Tuning a minibinder against RNA polymerase subunit sigma-24

One arginine stands out at this site on RNA polymerase subunit sigma-24: in the starting model, it hydrogen-bonded to the backbone of two binder residues and lay against a phenylalanine. All structures and effects described here were computed, with each design judged at its interface, and none was measured.

Target sequence: MSDFAQDLTLQIPRLRRYARALTHDSAWADDLVQDTMERALGRRWLFRADSNLIAWLFTMLHRLYLNDVSSHRMARAVSEDSAPELASSGDMATQLDLRRALAQLNPEHRAVIVLIGLEQLSYKEAATILDVPIGTVMSRLMRGREKLRALLSGETEGLAAAATPFLTRIK

Starting binder: MSEKYEILKKLMYKYSGLPKEIIEEIIEKAKENMEEGEEELKQYFPGNEDIVRKLNLLLFIFVP

In silico complex, binder last:
Amino acid sequence: MSDFAQDLTLQIPRLRRYARALTHDSAWADDLVQDTMERALGRRWLFRADSNLIAWLFTMLHRLYLNDVSSHRMARAVSEDSAPELASSGDMATQLDLRRALAQLNPEHRAVIVLIGLEQLSYKEAATILDVPIGTVMSRLMRGREKLRALLSGETEGLAAAATPFLTRIK
Amino acid sequence: MSEKYEILKKLMYKYSGLPKEIIEEIIEKAKENMEEGEEELKQYFPGNEDIVRKLNLLLFIFVP
């Protein structure tokens, strides 16, 4: 029973959340998480004990993701422009869901929102994970927050118009 | 920006069910120091990290 292996296992929920944000595909996300765990175990001697374990794992996962995208480029060729920006707007009208609002962001904006806003990594850590300048992280974060505020404002108009049938004054 | 904070309050109420006064107090603390707002918020949901993560993300989205 390895302390390092236990530390890795504790990170699986965070890894899965990020992988799902990148791929929009549960099976692909689970494969990425599994591949990340196997790679980390095989390379534990590269991990500096005084560094952030989850940031190290996110870096591995992101690089594996990029390799997958590169390998499927000729077969897919639509990873950036896969669907019109309108593809899922109708589905959000039926139920308020922060997860669905996140899914409306393009992958680059969603990645920074998840890394910094949800997983609470530093801007510097996010820039390293994504392999972009920190200024790019900041601009993507600003645009992602702006888009989320707009999407969620549409949701609150629905809430304001529809009276809540179940009273929220339960004990 | 009063309008965005009204939207934030409605969303936090939707996800948490906390009284308006408590939500307003959390938002005011987060405006001064995000960590203090997040710490107070956590106290209302011991052991429920999922709802805390959602509420913390809402604060992150709306509070500068």
């Amino acid at each position: 029973m390895s302390d390092f292996a236990q530390d890795l296992t504790l990170q699986i929920p965070r890894l899965r959340r990020y992988a799902r944000a990148l791929t929009h595909d549960s099976a692909w996300a689970d494969d990425l998480v599994q591949d990340t765990m196997e790679r980390a175990l095989g390379r534990r001697w590269l991990f500096r004990a005084d560094s952030n374990l989850i940031a190290w794992l996110f870096t591995m996962l992101h690089r594996l993701y990029l390799n997958d995208v590169s390998s499927h480029r000729m077969a897919r060729a639509v990873s950036e422009d896969s669907a019109p920006e309108l593809a899922s707007s109708g589905d959000m009208a039926t139920q308020l869901d922060l997860r669905r609002a996140l899914a409306q962001l393009n992958p680059e904006h969603r990645a920074v929102i998840v890394l910094i806003g949800l997983e609470q990594l530093s801007y510097k850590e996010a820039a390293t994970i994504l392999d972009v300048p920190i200024g790019t992280v900041m601009s993507r974060l600003m645009r992602g927050r702006e888009k989320l505020r707009a999407l969620l404002s549409g949701e609150t108009e629905g809430l304001a118009a529809a009276a809540t049938p179940f009273l929220t004054r339960i004990k | 920006m009063s309008e965005k904070y009204e939207i934030l309050k409605k969303l936090m109420y939707k996800y948490s069910g906390l009284p308006k006064e408590i939500i307003e107090e959390i938002i005011e603390k987060a405006k001064e120091n995000m960590e203090e707002g997040e710490e107070e918020l956590k106290q209302y949901f011991p052991g429920n990290e999922d709802i805390v993560r959602k509420l913390n993300l809402l604060l992150f989205i709306f509070v500068p």

That arginine, the target's Arg145, borders a nonpolar surface that includes Leu98, Ile116, Leu141, Leu148 and Leu152. The 64-residue binder met this surface mainly through helices 1 and 4. Each candidate below carried mutations to the template, meaning the best binder design up to that point.

1. I7V/K42R/K54S was predicted to improve binding. In binder helix 1, Val7 kept the target's Ser153 but let go of Thr156, while Lys14 gained a salt bridge to the target's Asp97. In helix 4, Ser54 traded lysine's contact with the target's Leu98 for a hydrogen bond to Gln95. Position 42, in helix 3, had no lasting contact before or after. The new polar pairings may explain the gain, and all three mutations entered the template.

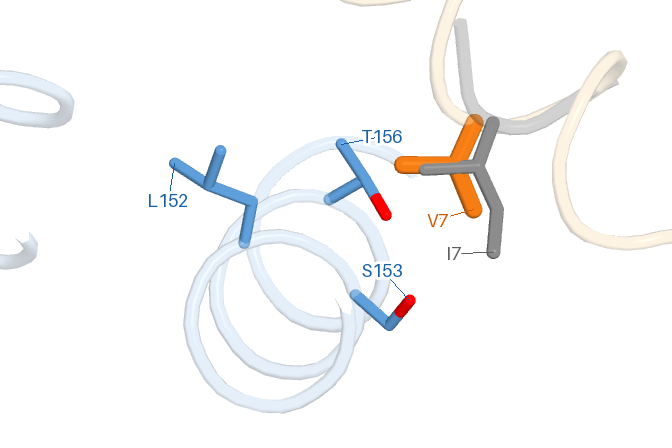
I7V beside target Leu152, Ser153 and Thr156, with the old side chain gray, the new one orange and target residues blue. Here and below, any dashes link polar atoms that lie close in one sampled model; the text goes by what most predictions agree on, which may be fewer bonds.

2. Y15F/E38Y/F62K was predicted to impair binding severely, and the candidate could not be placed reliably on the target. In the template, Tyr15 had hydrogen-bonded to the target's Leu98 backbone, Glu38 had bonded to its Gln120, and Phe62 had rested against its Arg149 and Leu152. Phenylalanine lacks tyrosine's hydroxyl, and Lys62 would bring positive charge near an arginine, so either could have contributed.

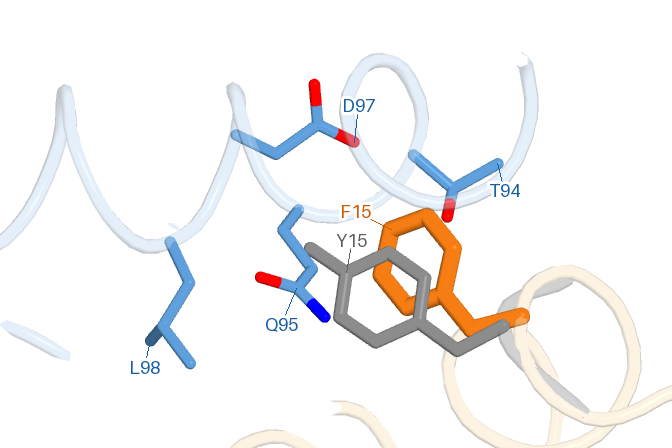
Y15F laid onto the template's pose, with target Thr94, Gln95, Asp97 and Leu98.

3. With V7Y/K14W/R53E, predicted binding fell sharply, and no dependable arrangement emerged. Glutamate might have relieved the repulsion between binder Arg53 and target Arg17. However, tryptophan could not preserve Lys14's salt bridge to target Asp97, and tyrosine may have been too bulky where Val7 had met target Ser153.

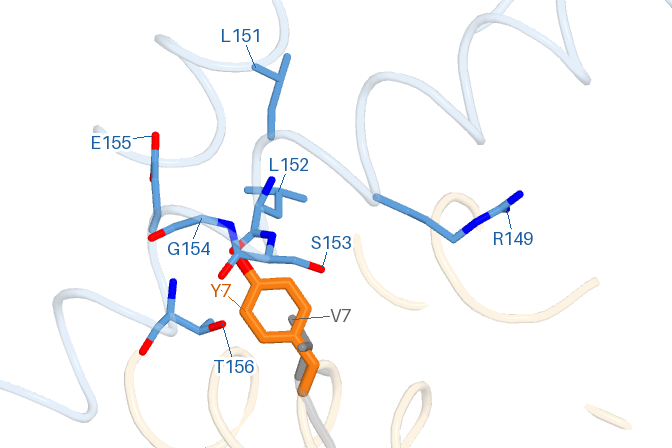
V7Y superposed on the template's pose, near target Arg149, Leu152, Ser153 and Thr156.

4. L11Q/F60D/I61F greatly impaired modelled binding and left the binder's position uncertain. Binder Leu11 had touched the target's Leu152 and Thr156, Phe60 its Ile116, Gly117, Leu141 and Arg145, and Ile61 its Leu148, Arg149 and Leu152. Putting two polar groups and a rigid ring against this largely nonpolar surface probably spoiled the fit.

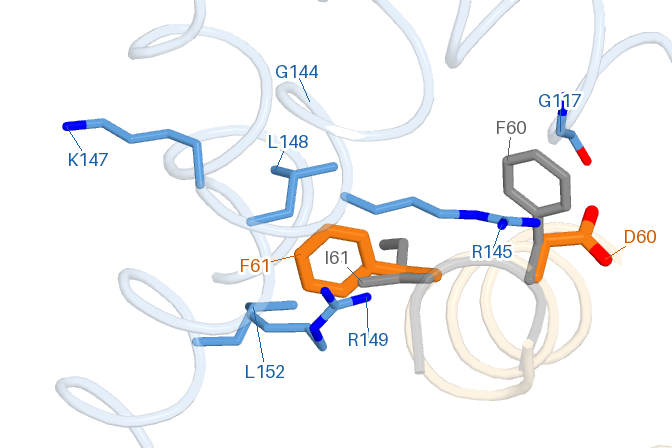
I61F and F60D overlaid on the template's pose, with target Gly117, Arg145, Leu148 and Arg149.

5. For Y15P/F60R/I61W, the prediction was a large loss of binding, with no trustworthy model of the complex. Proline would remove Tyr15's hydrogen-bonding side chain and could distort binder helix 1. In helix 4, Arg60 would face the like-charged target Arg145, while tryptophan might overfill the space Ile61 had occupied.

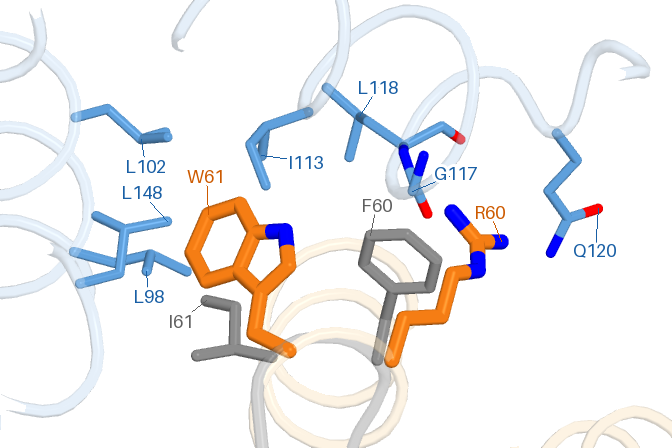
I61W and F60R placed on the template's pose, among target Leu98, Leu102, Ile113 and Leu148.

6. K10W/D50W/S54Y was predicted to impair binding greatly. Binder Trp10 reached target Thr156, Leu159 and Leu167, where lysine had made no stable contact, and Trp50 settled against target Gln95, which aspartate had only grazed. Tyr54 exchanged serine's hydrogen bond to Gln95 for one to target Arg99 and also met Leu98. These mostly added contacts do not explain the loss, a reminder that a larger interface need not be a better one.

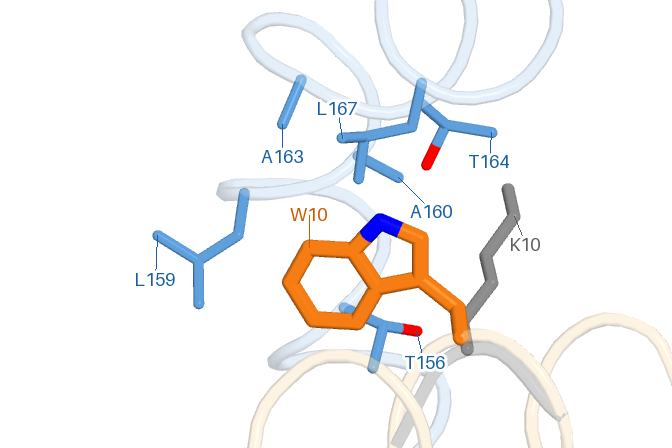
K10W with target Thr156, Leu159, Ala163 and Leu167.

7. The candidate carrying K14R/Y15K/R53P was expected to bind far more weakly. Arg14 lost lysine's salt bridge to target Asp97, Lys15 met target Gln95 and Leu96 without tyrosine's bond to the Leu98 backbone, and Pro53 gave up target Arg17 and Leu118. The binder shifted, pairing its Asp50 with target Arg20 while its Val7 and Glu38 lost their partners. Weaker anchoring of helix 1 and a proline in helix 4 are both plausible causes.

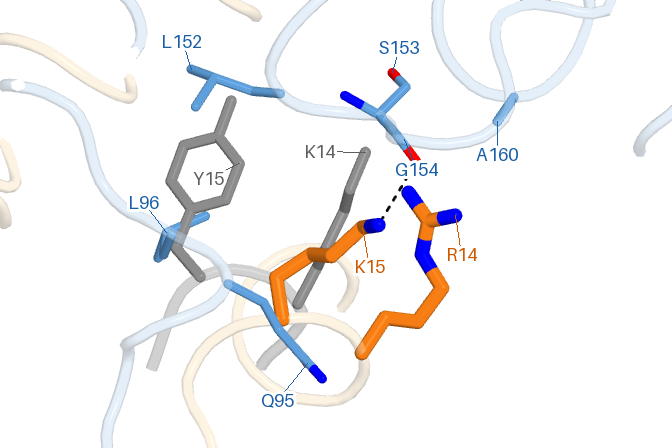
Y15K and K14R, with the template laid onto the new pose, near target Gln95, Leu96 and Leu152.

8. L11Y/R53K/F60D brought a steep drop in predicted binding. Binder Tyr11 kept target Leu152 and added a bond to its backbone. Lys53 formed a salt bridge with target Glu119, though close to the target's Arg14 and Arg17, and Asp60 formed one with target Arg145. Phe60's packing against the target's Ile116, Gly117 and Leu141 disappeared, suggesting that new charge pairs could not make up for lost nonpolar contact.

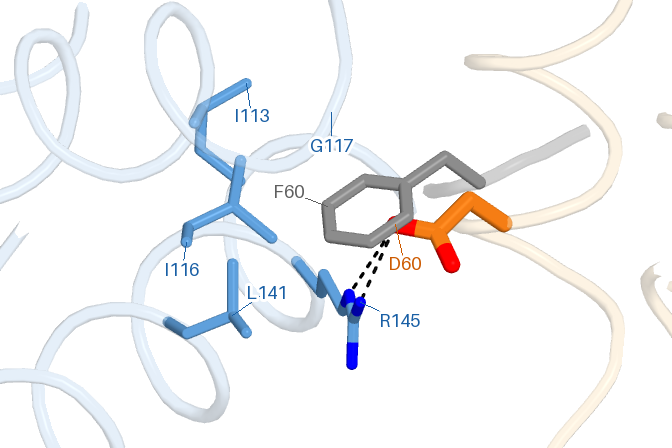
F60D facing target Ile113, Ile116, Gly117, Leu141 and Arg145.

9. L11M/L57Y/I61K was predicted to impair binding heavily, and no reliable placement was found. Methionine is a mild substitute for Leu11, but tyrosine needs more room than binder Leu57 had used against target Leu98 and Gly117. Lysine at position 61 would put a charge among the target's leucines and beside its Arg149, which was probably costly.

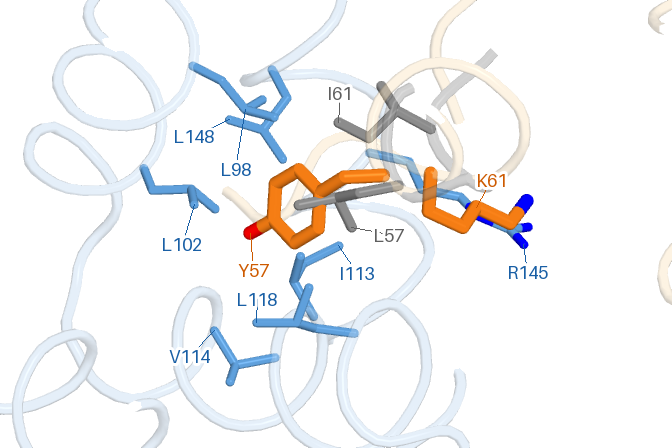
L57Y and I61K set onto the template's pose, with target Leu98, Ile113, Leu118 and Leu148.

10. E38T/D50T/R53Q impaired predicted binding, though not drastically. Binder Thr38 only brushed target Gln120, losing glutamate's hydrogen bond, and Thr50 lost aspartate's faint contacts. Gln53 removed the like charge beside target Arg17 but no longer reached target Leu118. The lost contacts may have outweighed any electrostatic relief.

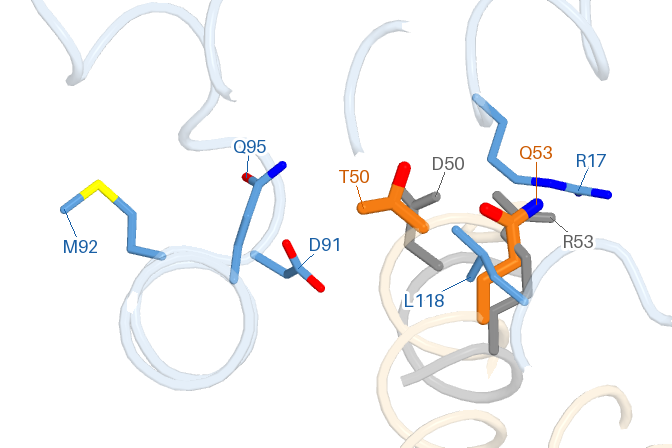
R53Q and D50T near target Arg17, Met92, Gln95 and Leu118.

11. After L11P/L57A/I61F, computed binding was much poorer, and the complex had no well-defined geometry. Proline at position 11 probably disturbed binder helix 1, since it cannot donate a backbone hydrogen bond. Alanine would shrink Leu57's contact with target Leu98, and a flat ring at position 61 may not fit where branched isoleucine did.

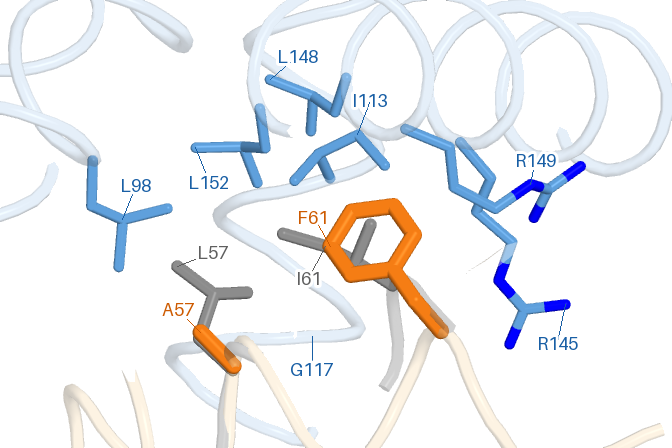
I61F and L57A laid onto the template's pose, with target Leu98, Gly117, Leu148 and Leu152.

12. V7S/F60E/F62E was predicted to weaken binding drastically, leaving no credible bound arrangement. Glutamates might seem natural partners for the target's Arg145 and Arg149. Yet the binder's two phenylalanines had also covered target Ile116, Leu141 and Leu152, where a carboxylate would likely shed its water for little return.

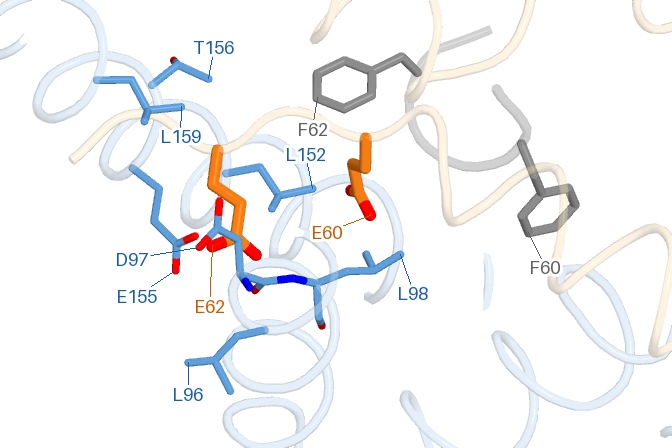
F60E and F62E superposed on the template's pose, with target Asp97, Leu98, Leu152 and Thr156.

13. With Y15W/E38L/F60S, modelled binding was greatly impaired. Binder Trp15 bonded to target Asp97 and lay against Leu98 but lost tyrosine's bond to that residue's backbone, while Leu38 lost target Gln120. Ser60 scarcely reached target Arg145. Although binder Leu57 picked up target Ile113 and Leu118, this apparently could not offset the losses, among them the Phe60 ring.

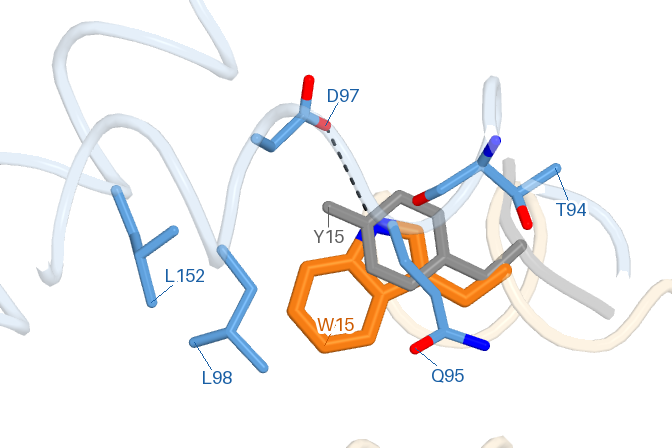
Y15W beside target Thr94, Gln95, Asp97 and Leu98.

14. F60Y/I61Y/F62Q was predicted to impair binding severely, and the binder's placement was unresolved. Tyrosine adds only a hydroxyl to Phe60, but at position 61 it changes both size and shape, and glutamine removes the ring that had met target Arg149 and Leu152. Because these came together, whether Tyr60 alone would be tolerated remained unknown.

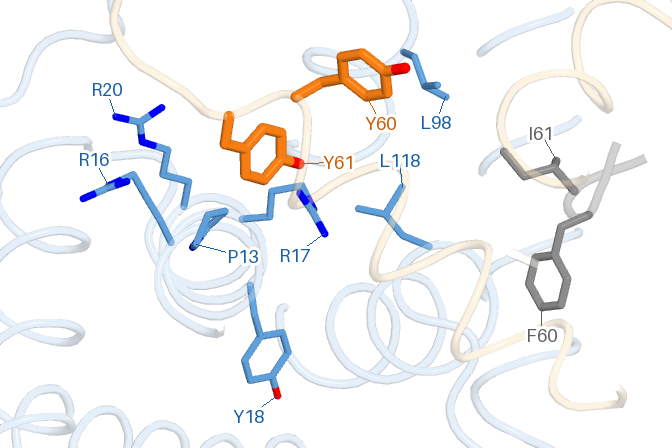
I61Y and F60Y overlaid on the template's pose, with target Arg17, Tyr18, Leu98 and Leu118.

15. L11W/S54N/I61D led to far weaker predicted binding and no convincing complex. Aspartate would replace binder Ile61's nonpolar contact with target Leu148 and Leu152 by a charge, a likely penalty. Trp11 may also have crowded target Leu152, and Asn54 may have altered the hydrogen bond to target Gln95.

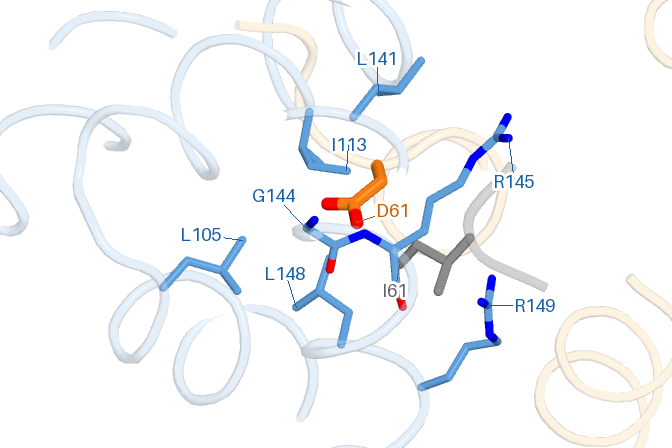
I61D placed on the template's pose, among target Leu141, Arg145, Leu148 and Arg149.

16. E3H/K4D/E38K was predicted to improve binding. In binder helix 1, Lys4 had hardly met target Arg149, whereas Asp4 formed a salt bridge with it, and His3 made a new, faint contact with target Ser153. Lys38 lost glutamate's hydrogen bond to target Gln120, while Tyr15 and Leu57 gained packing against target Leu98 and Leu118, respectively. The charge reversal at position 4 is a plausible cause, though it was not tested alone. All three mutations were kept.

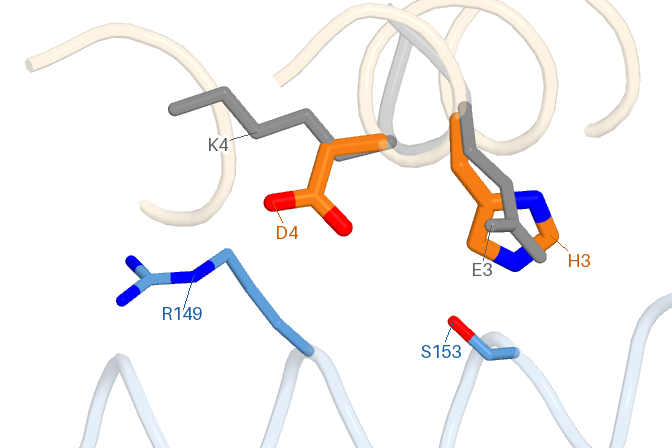
K4D and E3H beside target Arg149 and Ser153.

The best design was candidate 16, which carried E3H/K4D/I7V/E38K/K42R/K54S. It was predicted to bind far better than the starting binder, and its interface was modelled with confidence.

Final binder: MSHDYEVLKKLMYKYSGLPKEIIEEIIEKAKENMEEGKEELRQYFPGNEDIVRSLNLLLFIFVP

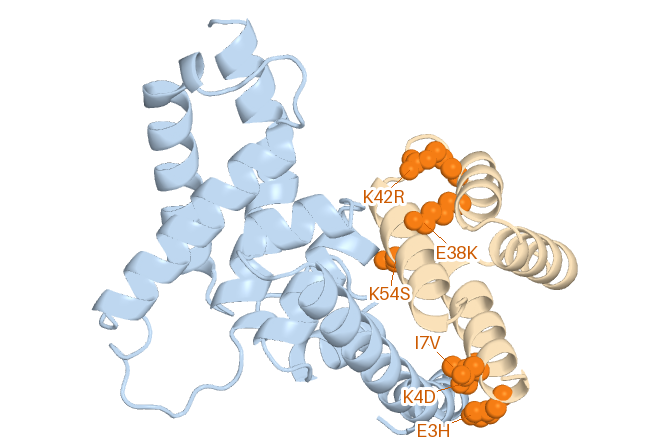
The whole final complex, with the target pale blue, the binder pale orange and side chains that differ from the start as orange spheres.

For this target, the predictions favor a nonpolar face on binder helix 4: Leu57 against the target's Leu98 and Leu118, Phe60 against its Ile116 and Leu141, Ile61 against its Leu148 and Leu152, and Phe62 against its Arg149 and Leu152. The binder's backbone at positions 60, 61 and 63 supplies hydrogen bonds to target Arg145 and Arg149. On helix 1, they favor an aliphatic Leu11 against target Leu152 and a Tyr15 that can bond to the target's Leu98 backbone.

Around that core, the predictions favor compact side chains at binder positions 7 and 54, along with complementary charges: Asp4 for target Arg149 and Lys14 for target Asp97. They argue against charges in place of the core's nonpolar residues, aromatic rings at position 61, prolines in the contacting helices, and heaping bulky rings onto the rim. Since every candidate combined mutations, each preference at a single position remains an inference.